Target, a TIGR03067 domain-containing protein from a Planctomycetaceae bacterium: MRVLTTAVVAGLLLAGSAFGEDAETAIKPKKIQGTWERRIEKENLKVVVVKIITPTHLAVFHQTDSNGHHTLQGHGGTYELKGNIFTEKYEFSSNENLIGKDSVSQLKLVGDELHQTWIDNGRPRATEVWTRVKSPKRD

Starting nanobody, numbered sequentially along its chain: EVQLQASGGGLVQAGGSLRLSCAASRSVSFSYESGWYRQAPGKQRELVASIDIVGDTNYPDSVKGRFAISRDNAENTVYLQMNSLKPEDTAVYYCNTRINPTIEFWGQGTQVTVSS

Predicted structure:
């Protein structure tokens, strides 16, 4: 069934205040700007993914240290944010076949966390949770 | 066009073993989620092994205990060790990898044939 995700995203953006519309619908673009990270550490494995969002562009870096071996991959481009629907439009990448492709997700801000639920063919797939990276000069 | 190269297939007798390899070019990383799938003639493609960003693996019951997926980031390669092979394991085997949950890349298939 392919309809559920589309209905949730489209229909709830306009729900009234009695139904919690403000909490689940629109996100101001400035609120997602900044540096976000995901860190995963296990014995002999360290993964750091950094997402940088400017007013016009995003960049993502995947850094992996595994059994003493270090790798780095990256991609990025422009984006659109319509309500809480985020579209990443890839224009540069360590994987050239990514250039020209798009990814769609639904965003939710929860404190210092950005919850990104990836949308595939109108259906939610997985949620990744990003933590805002604080600048020493701001604090 | 092809970003992944699967190899190691062939003909093997029942009870035997094979090790499949999936190598990526410099432009593709196996650091997120990767998997092996198979498709027998007249059947739908099915997952046989996956490995996620932290190295946790998953297998369907039909191959659990016989197949093992592993990842070598230094060689930029994902492997499928297949032991105790049965004729019903005969299929074309494909590998894939993802950069996020929605964007995936596939390799060309490699034929595995298990004779009785």
């Amino acid at each position: 069934m392919r309809v559920l995700t589309t209905a949730v995203v489209a229909g709830l953006l306009l729900a009234g205040s009695a139904f919690g519309e403000d909490a689940e619908t629109a996100i101001k673009p400035k609120k997602i700007q900044g540096t976000w990270e995901r860190r995963i550490e296990k014995e002999n494995l360290k993964v750091v993914v950094v997402k940088i969002i400017t007013p016009t562009h995003l960049a993502v870096f995947h850094q992996t240290d595994s059994n003493g071996h270090h790798t780095l991959q990256g991609h990025g481009g422009t984006y659109e944010l319509k309500g809480n629907i985020f579209t990443e439009k890839y224009e540069f990448s360590s994987n050239e076949n990514l250039i020209g492709k798009d990814s769609v997700s639904q965003l939710k801000l929860v404190g210092d966390e950005l919850h990104q639920t990836w949308i595939d063919n109108g259906r939610p797939r997985a949620t990744e949770v990003w933590t805002r990276v604080k600048s020493p000069k701001r604090d | 066009e092809v970003q992944l190269q699967a190899s190691g297939g062939g003909l093997v007798q029942a009870g035997g073993s094979l090790r499949l390899s999936c190598a990526a070019s410099r432009s593709v990383s196996f650091s997120y989620e990767s998997g092996w799938y198979r498709q027998a003639p007249g059947k739908q493609r099915e997952l046989v092994a996956s490995i996620d960003i932290v190295g946790d693996t998953n297998y369907p019951d039909s191959v659990k205990g016989r197949f093992a997926i592993s990842r070598d980031n230094a060689e930029n390669t994902v492997y499928l060790q297949m032991n105790s092979l049965k004729p019903e394991d005969t299929a074309v085997y494909y590998c894939n990898t993802r950069i996020n949950p929605t964007i995936e890349f596939w390799g060309q298939g490699t034929q595995v044939t298990v004779s009785s």

The site is mostly a β-strand surface, bordered by a short helix at target residues 96–98. In the starting design, CDR2 lies against the target's Ile40, Lys42 and Val47, and CDR1 reaches its Gln73 and Glu128. CDR3 spreads over the target's Tyr90, Leu98 and Trp118, near Asp120 and Arg125. All structures and outcomes here are computed predictions, and none is a laboratory measurement.

Each variant is built on and compared with the incumbent, the best design so far. Swaps always refer to the binder.

## Variant 1

p.Gly55Leu, in CDR2, is predicted to improve binding. Glycine makes no steady contact, whereas leucine packs against the target's Leu45, as the binder's Val54 now does too. Covering this hydrophobic side chain probably outweighs the lost hydrogen bond between binder Tyr32 and target Glu128. The variant becomes the incumbent.

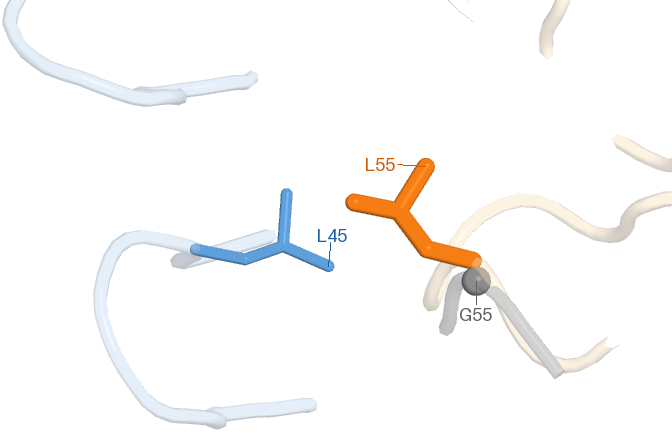
p.Gly55Leu beside target Leu45, with the old side chain in gray, the new one in orange and target residues in blue. Throughout, dashed lines are the polar contacts of just the one model drawn; the text goes by what most predictions agree on, which may be fewer bonds.

## Variant 2

p.Leu55Arg + p.Asp56Ala + p.Phe105Trp is predicted to impair binding. In the incumbent, Leu55 covers target Leu45, Asp56 forms a salt bridge with target Lys42, and Phe105 rests on target Asn97 and Lys101. The variant has no reliable modelled placement. Removing an acid and adding a base near Lys42 could be unfavorable, but the swaps cannot be judged separately.

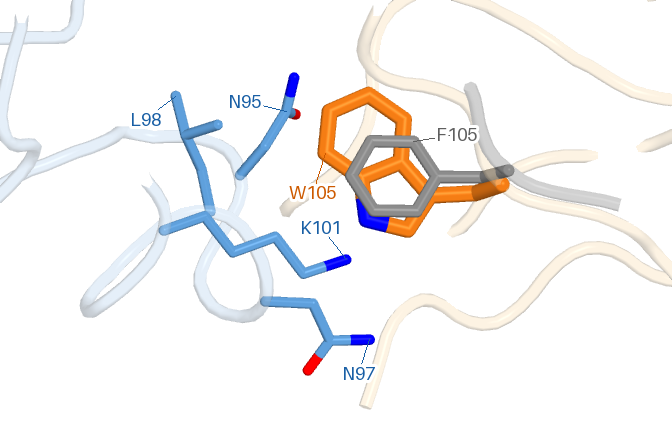
p.Phe105Trp with target Asn95, Asn97, Leu98 and Lys101.

## Variant 3

With p.Arg98Asn, in CDR3, predicted binding is essentially unchanged. Arginine sits close to the like-charged target Arg125, while asparagine has no steady partner. Any relief from repulsion may be offset elsewhere, as the hydrogen bond from binder Ser29 to target Gln73 disappears. The incumbent keeps Arg98.

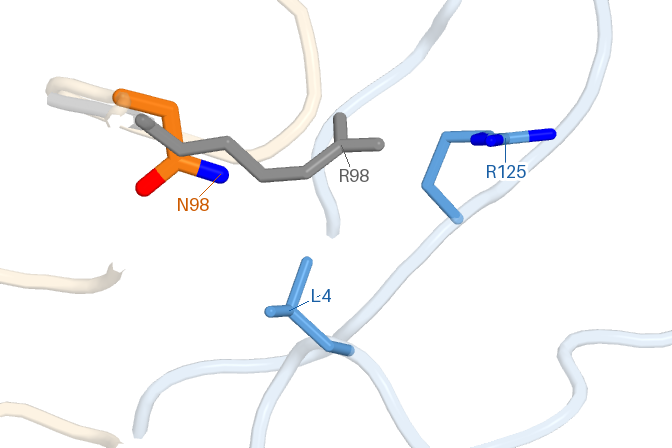
p.Arg98Asn with target Leu4 and Arg125.

## Variant 4

Predicted binding is impaired by p.Val28Lys + p.Leu55Tyr + p.Ile99Trp. Binder Val28 and Ile99 only graze the target, both near its Asn95, while Leu55 packs on its Leu45. All three replacements are larger and may crowd the interface, though the model gives no dependable arrangement in which to check this.

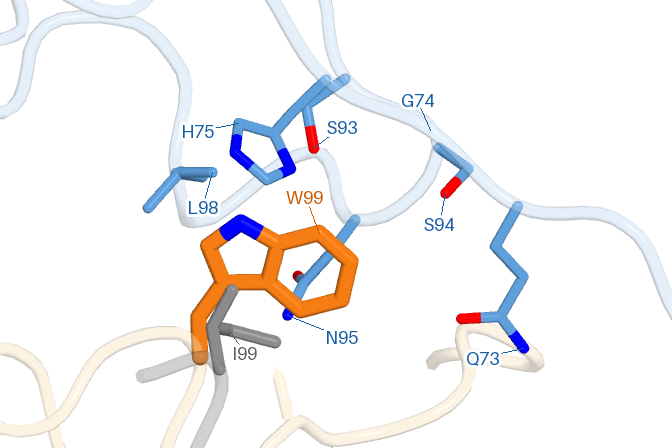
p.Ile99Trp among target Gln73, His75, Asn95 and Leu98.

## Variant 5

The CDR1 combination p.Ser29Tyr + p.Ser31Asn + p.Tyr32Ser is also expected to impair binding. Before the swaps, Ser29 hydrogen-bonds to target Gln73, Ser31 lies against target His62, and Tyr32 brushes target Ala126 and Glu128. Afterwards the nanobody's position is uncertain, so the contacts cannot show which swap is responsible.

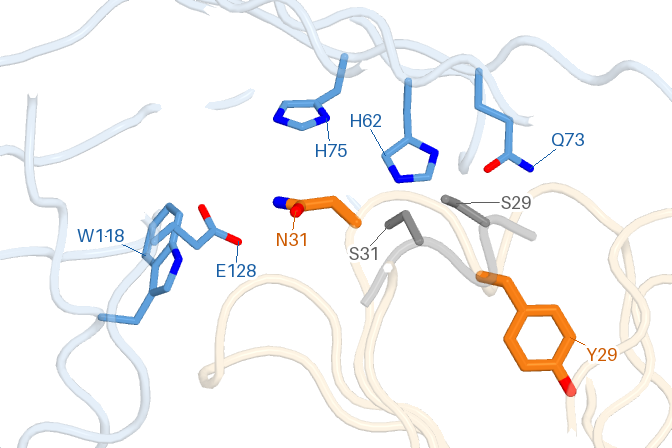
p.Ser29Tyr and p.Ser31Asn with target His62, Gln73, His75, Trp118 and Glu128.

## Variant 6

p.Ser29Gln + p.Ile53Phe + p.Thr102Trp is predicted to impair binding severely. The swaps replace the serine bonded to target Gln73, an isoleucine loosely touching target Ile40, Leu45 and Val47, and a threonine packed against target Trp118 and Asp120. No trustworthy complex emerges. Tryptophan may be too large for the threonine's space, but that is a guess.

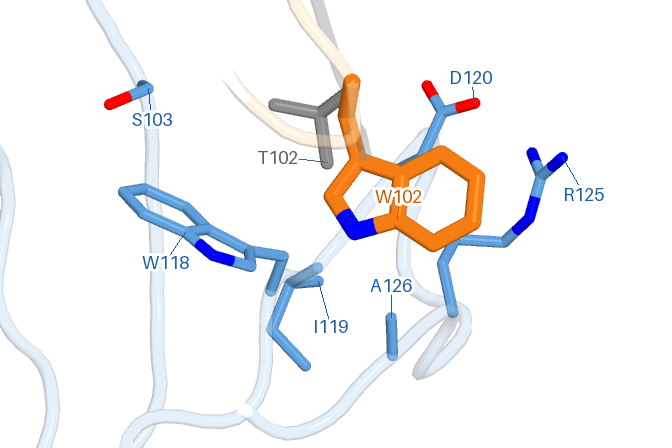
p.Thr102Trp near target Ser103, Trp118, Asp120 and Arg125.

## Variant 7

For p.Ser29Asn + p.Ile53Phe + p.Asn100His, the model predicts improved binding. Asn29 keeps the packing and backbone hydrogen bond to target Gln73, though not the serine's side-chain bond. Phe53 settles against target Val47 and His62, where isoleucine made only glancing contact with the strands. Asn100 bonded to target Ser103 and packed on Trp118; His100 bonds to target Tyr90 and packs on Tyr90, Leu98 and Trp118.

The two new rings plausibly fill the surface better, although credit belongs to the set. Phe53 also appears in variant 6, so it is evidently not harmful in every context. All three swaps enter the incumbent.

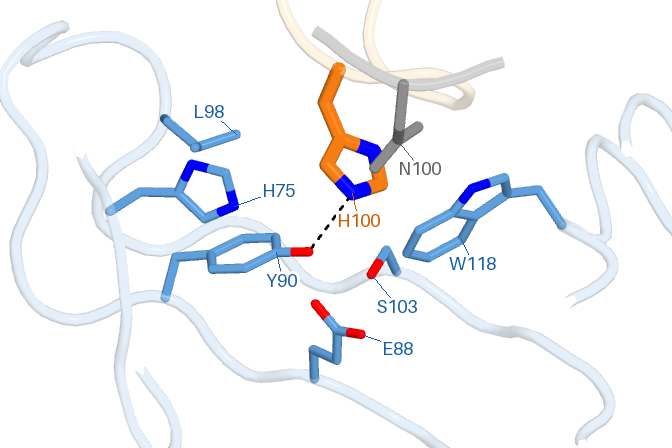
p.Asn100His with target Tyr90, Leu98, Ser103 and Trp118.

## Variant 8

p.Pro101Trp, in CDR3, is predicted to improve binding. Proline touches only target Trp118. Tryptophan keeps that contact, extends over target Ala126 and Glu128, and hydrogen-bonds to Glu128. A broad ring carrying a hydrogen-bond donor seems to suit this partly hydrophobic, partly acidic patch. Meanwhile, binder Tyr32 trades its bond to target Glu128 for one to His62. The swap is carried forward.

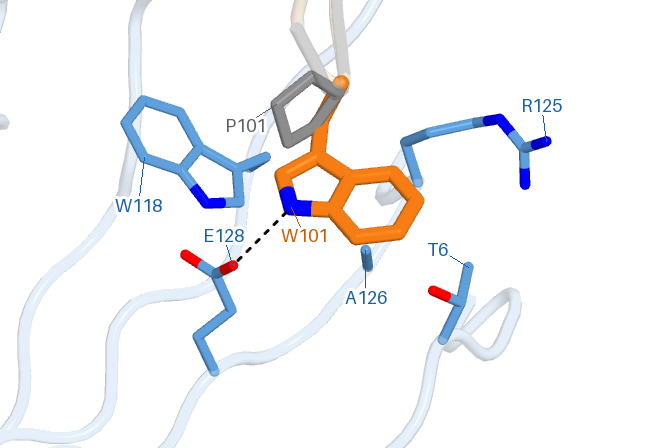
p.Pro101Trp beside target Trp118, Arg125, Ala126 and Glu128.

## Variant 9

p.Glu33Tyr, in CDR1, impairs predicted binding. Glutamate forms a salt bridge with target Arg125, and tyrosine finds no lasting contact in its place. Losing the charge pair is the likely cause, so Glu33 stays.

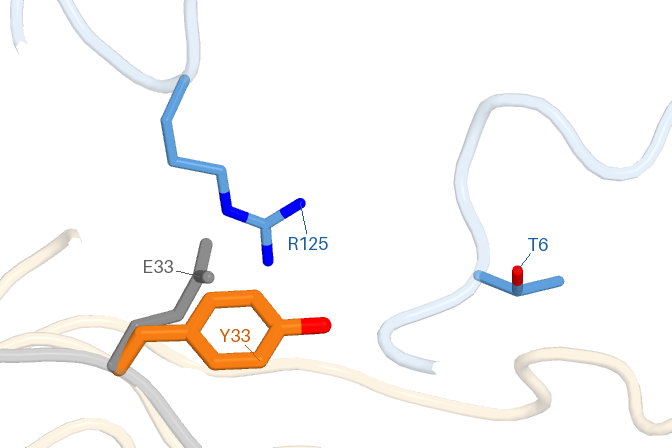
p.Glu33Tyr with target Thr6 and Arg125.

## Variant 10

p.Leu55Glu + p.Arg98Lys + p.Ile99Arg is predicted to impair binding greatly. Glu55 still lies on target Leu45 and bonds to target Ser66, but brings a charge to a hydrophobic contact. Arg98, which by now pairs with target Asp120 and packs on target Arg125, gives way to a lysine with no steady partner. Arg99 keeps target Leu98 and bonds to His75, but loses isoleucine's packing on Asn95 and Asn97. The new hydrogen bonds apparently cannot make up for the combined losses.

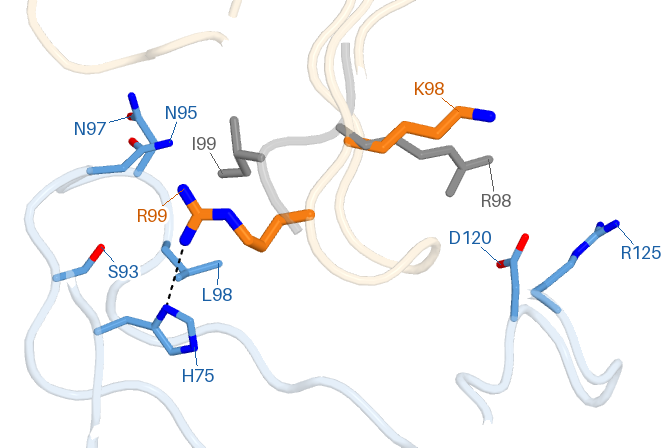
p.Ile99Arg and p.Arg98Lys with target His75, Asn95, Asn97, Leu98, Asp120 and Arg125.

## Variant 11

p.Val54Ile makes no appreciable difference to predicted binding. Both side chains pack on target Ile40, and the backbone hydrogen bond to target Lys42 survives. Isoleucine loses valine's contact with target Val47, so its extra carbon appears to add nothing. Val54 is retained.

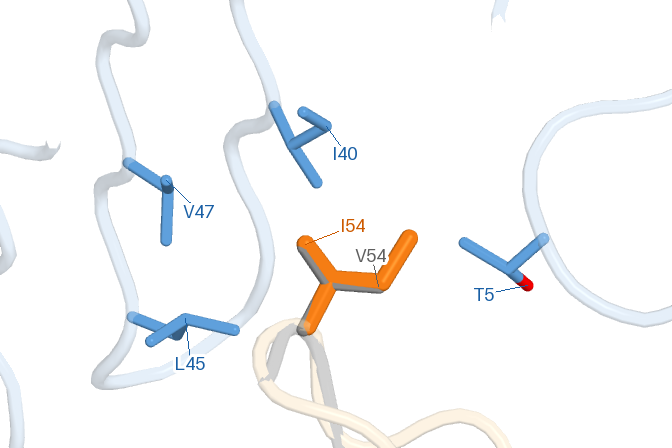
p.Val54Ile among target Ile40, Leu45 and Val47.

## Variant 12

The reversion p.His100Asn is predicted to impair binding. In this background, both residues hydrogen-bond to target Tyr90 and Ser103. Asparagine touches target Leu98, but gives up histidine's packing on Tyr90 and Trp118. This single swap supports a contribution from His100 itself, probably through its ring meeting the target's aromatic side chains.

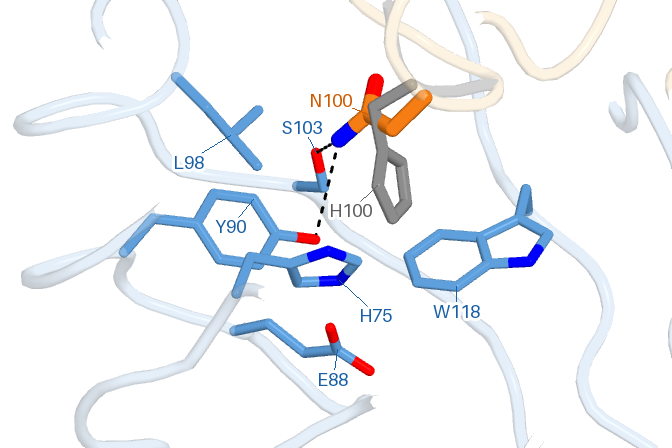
p.His100Asn with target Tyr90, Leu98, Ser103 and Trp118.

## Variant 13

A large impairment of binding is predicted for p.Asp52Leu + p.Phe53Leu + p.Phe105Tyr. In the incumbent, Asp52 has no steady target contact, Phe105 skims target Lys101, and Phe53 packs on target Val47, Val49 and His62. Losing the Phe53 ring is a plausible cause, but the variant cannot be placed with confidence and the other swaps may matter too.

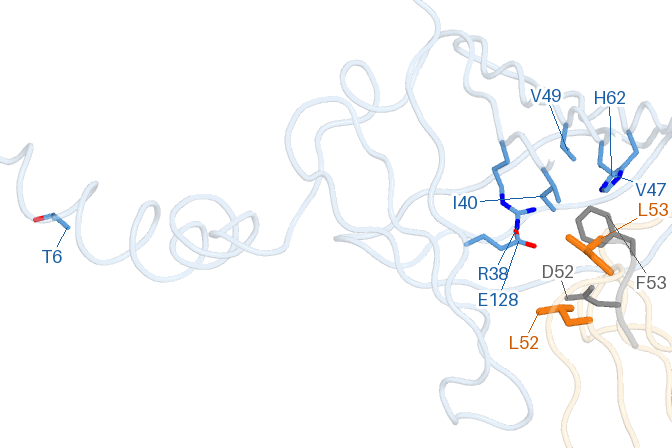
p.Phe53Leu and p.Asp52Leu near target Arg38, Ile40, Val47, Val49 and His62.

## Variant 14

On its own, p.Phe53Met is predicted to impair binding. Phenylalanine's firm packing on target Val47, Val49 and His62 gives way to light touches scattered across the strands. Binder Trp101 also stops packing on target Glu128. Hydrophobicity alone seems insufficient here, and a flat, rigid ring probably fits better than a flexible chain.

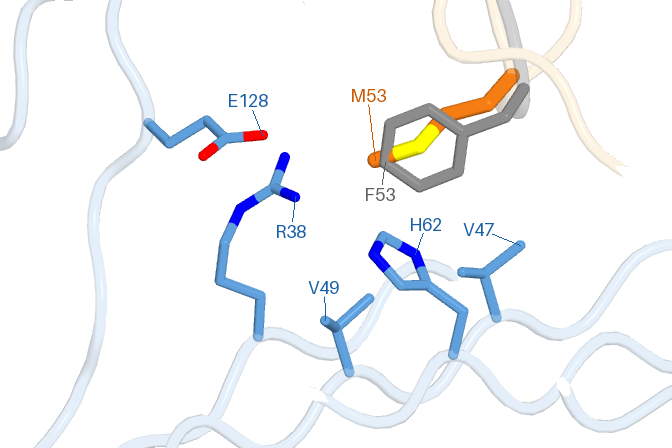
p.Phe53Met with target Arg38, Val47, Val49, His62 and Glu128.

## Variant 15

p.Glu33Thr + p.His100Arg + p.Trp101Tyr is expected to impair binding sharply. Thr33 loses the salt bridge to target Arg125. Arg100 stays on target Trp118, bonds to His75 and pairs with Glu128, but abandons Tyr90 and Ser103 and approaches the like-charged target Lys51. Tyr101 covers target Trp118, Arg125 and Ala126, without tryptophan's bond to Glu128. Several useful contacts vanish together, so no single swap can be blamed.

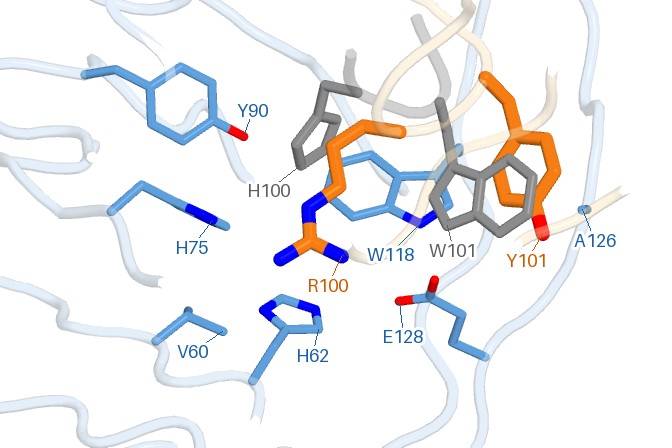
p.His100Arg and p.Trp101Tyr with target His75, Tyr90, Trp118, Ala126 and Glu128.

## The resulting design

The best design is variant 8, carrying p.Ser29Asn + p.Ile53Phe + p.Gly55Leu + p.Asn100His + p.Pro101Trp. Its interface is modelled with confidence, and it is predicted to bind far better than the starting nanobody.

Final sequence: EVQLQASGGGLVQAGGSLRLSCAASRSVNFSYESGWYRQAPGKQRELVASIDFVLDTNYPDSVKGRFAISRDNAENTVYLQMNSLKPEDTAVYYCNTRIHWTIEFWGQGTQVTVSS

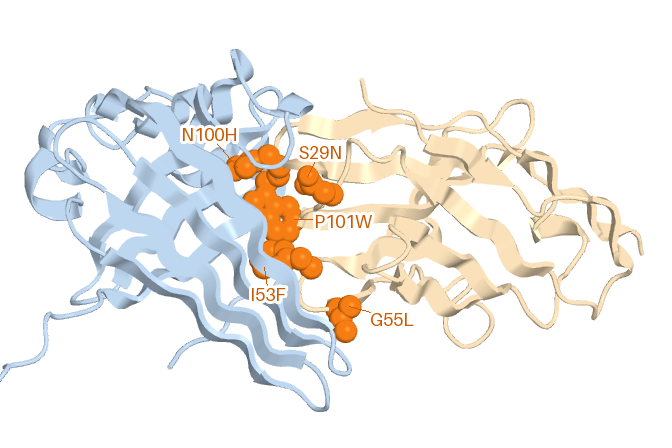
The final complex, with the target in pale blue, the binder in pale orange and side chains that differ from the start as orange spheres.

## What this target wants

In CDR3, the predictions favor rings around the target's Trp118. Histidine at binder position 100 combines aromatic packing with hydrogen bonds to target Tyr90 and Ser103, and tryptophan at 101 reaches target Ala126 and Glu128.

In CDR2, they favor a hydrophobic stretch: phenylalanine at 53 over target Val47, Val49 and His62, valine or isoleucine at 54 against target Ile40, and leucine at 55 on target Leu45. In CDR1, they favor glutamate at 33, opposite target Arg125. The final model also pairs binder Asp56 with target Lys42 and places Asn29 on target Gln73, though neither position is tested alone.

The single swaps argue against tyrosine at 33, methionine at 53 and asparagine at 100. Charged residues at 55 and bulkier ones at 99 or 102 appear only in combinations predicted to impair binding, which is weaker grounds for avoiding them.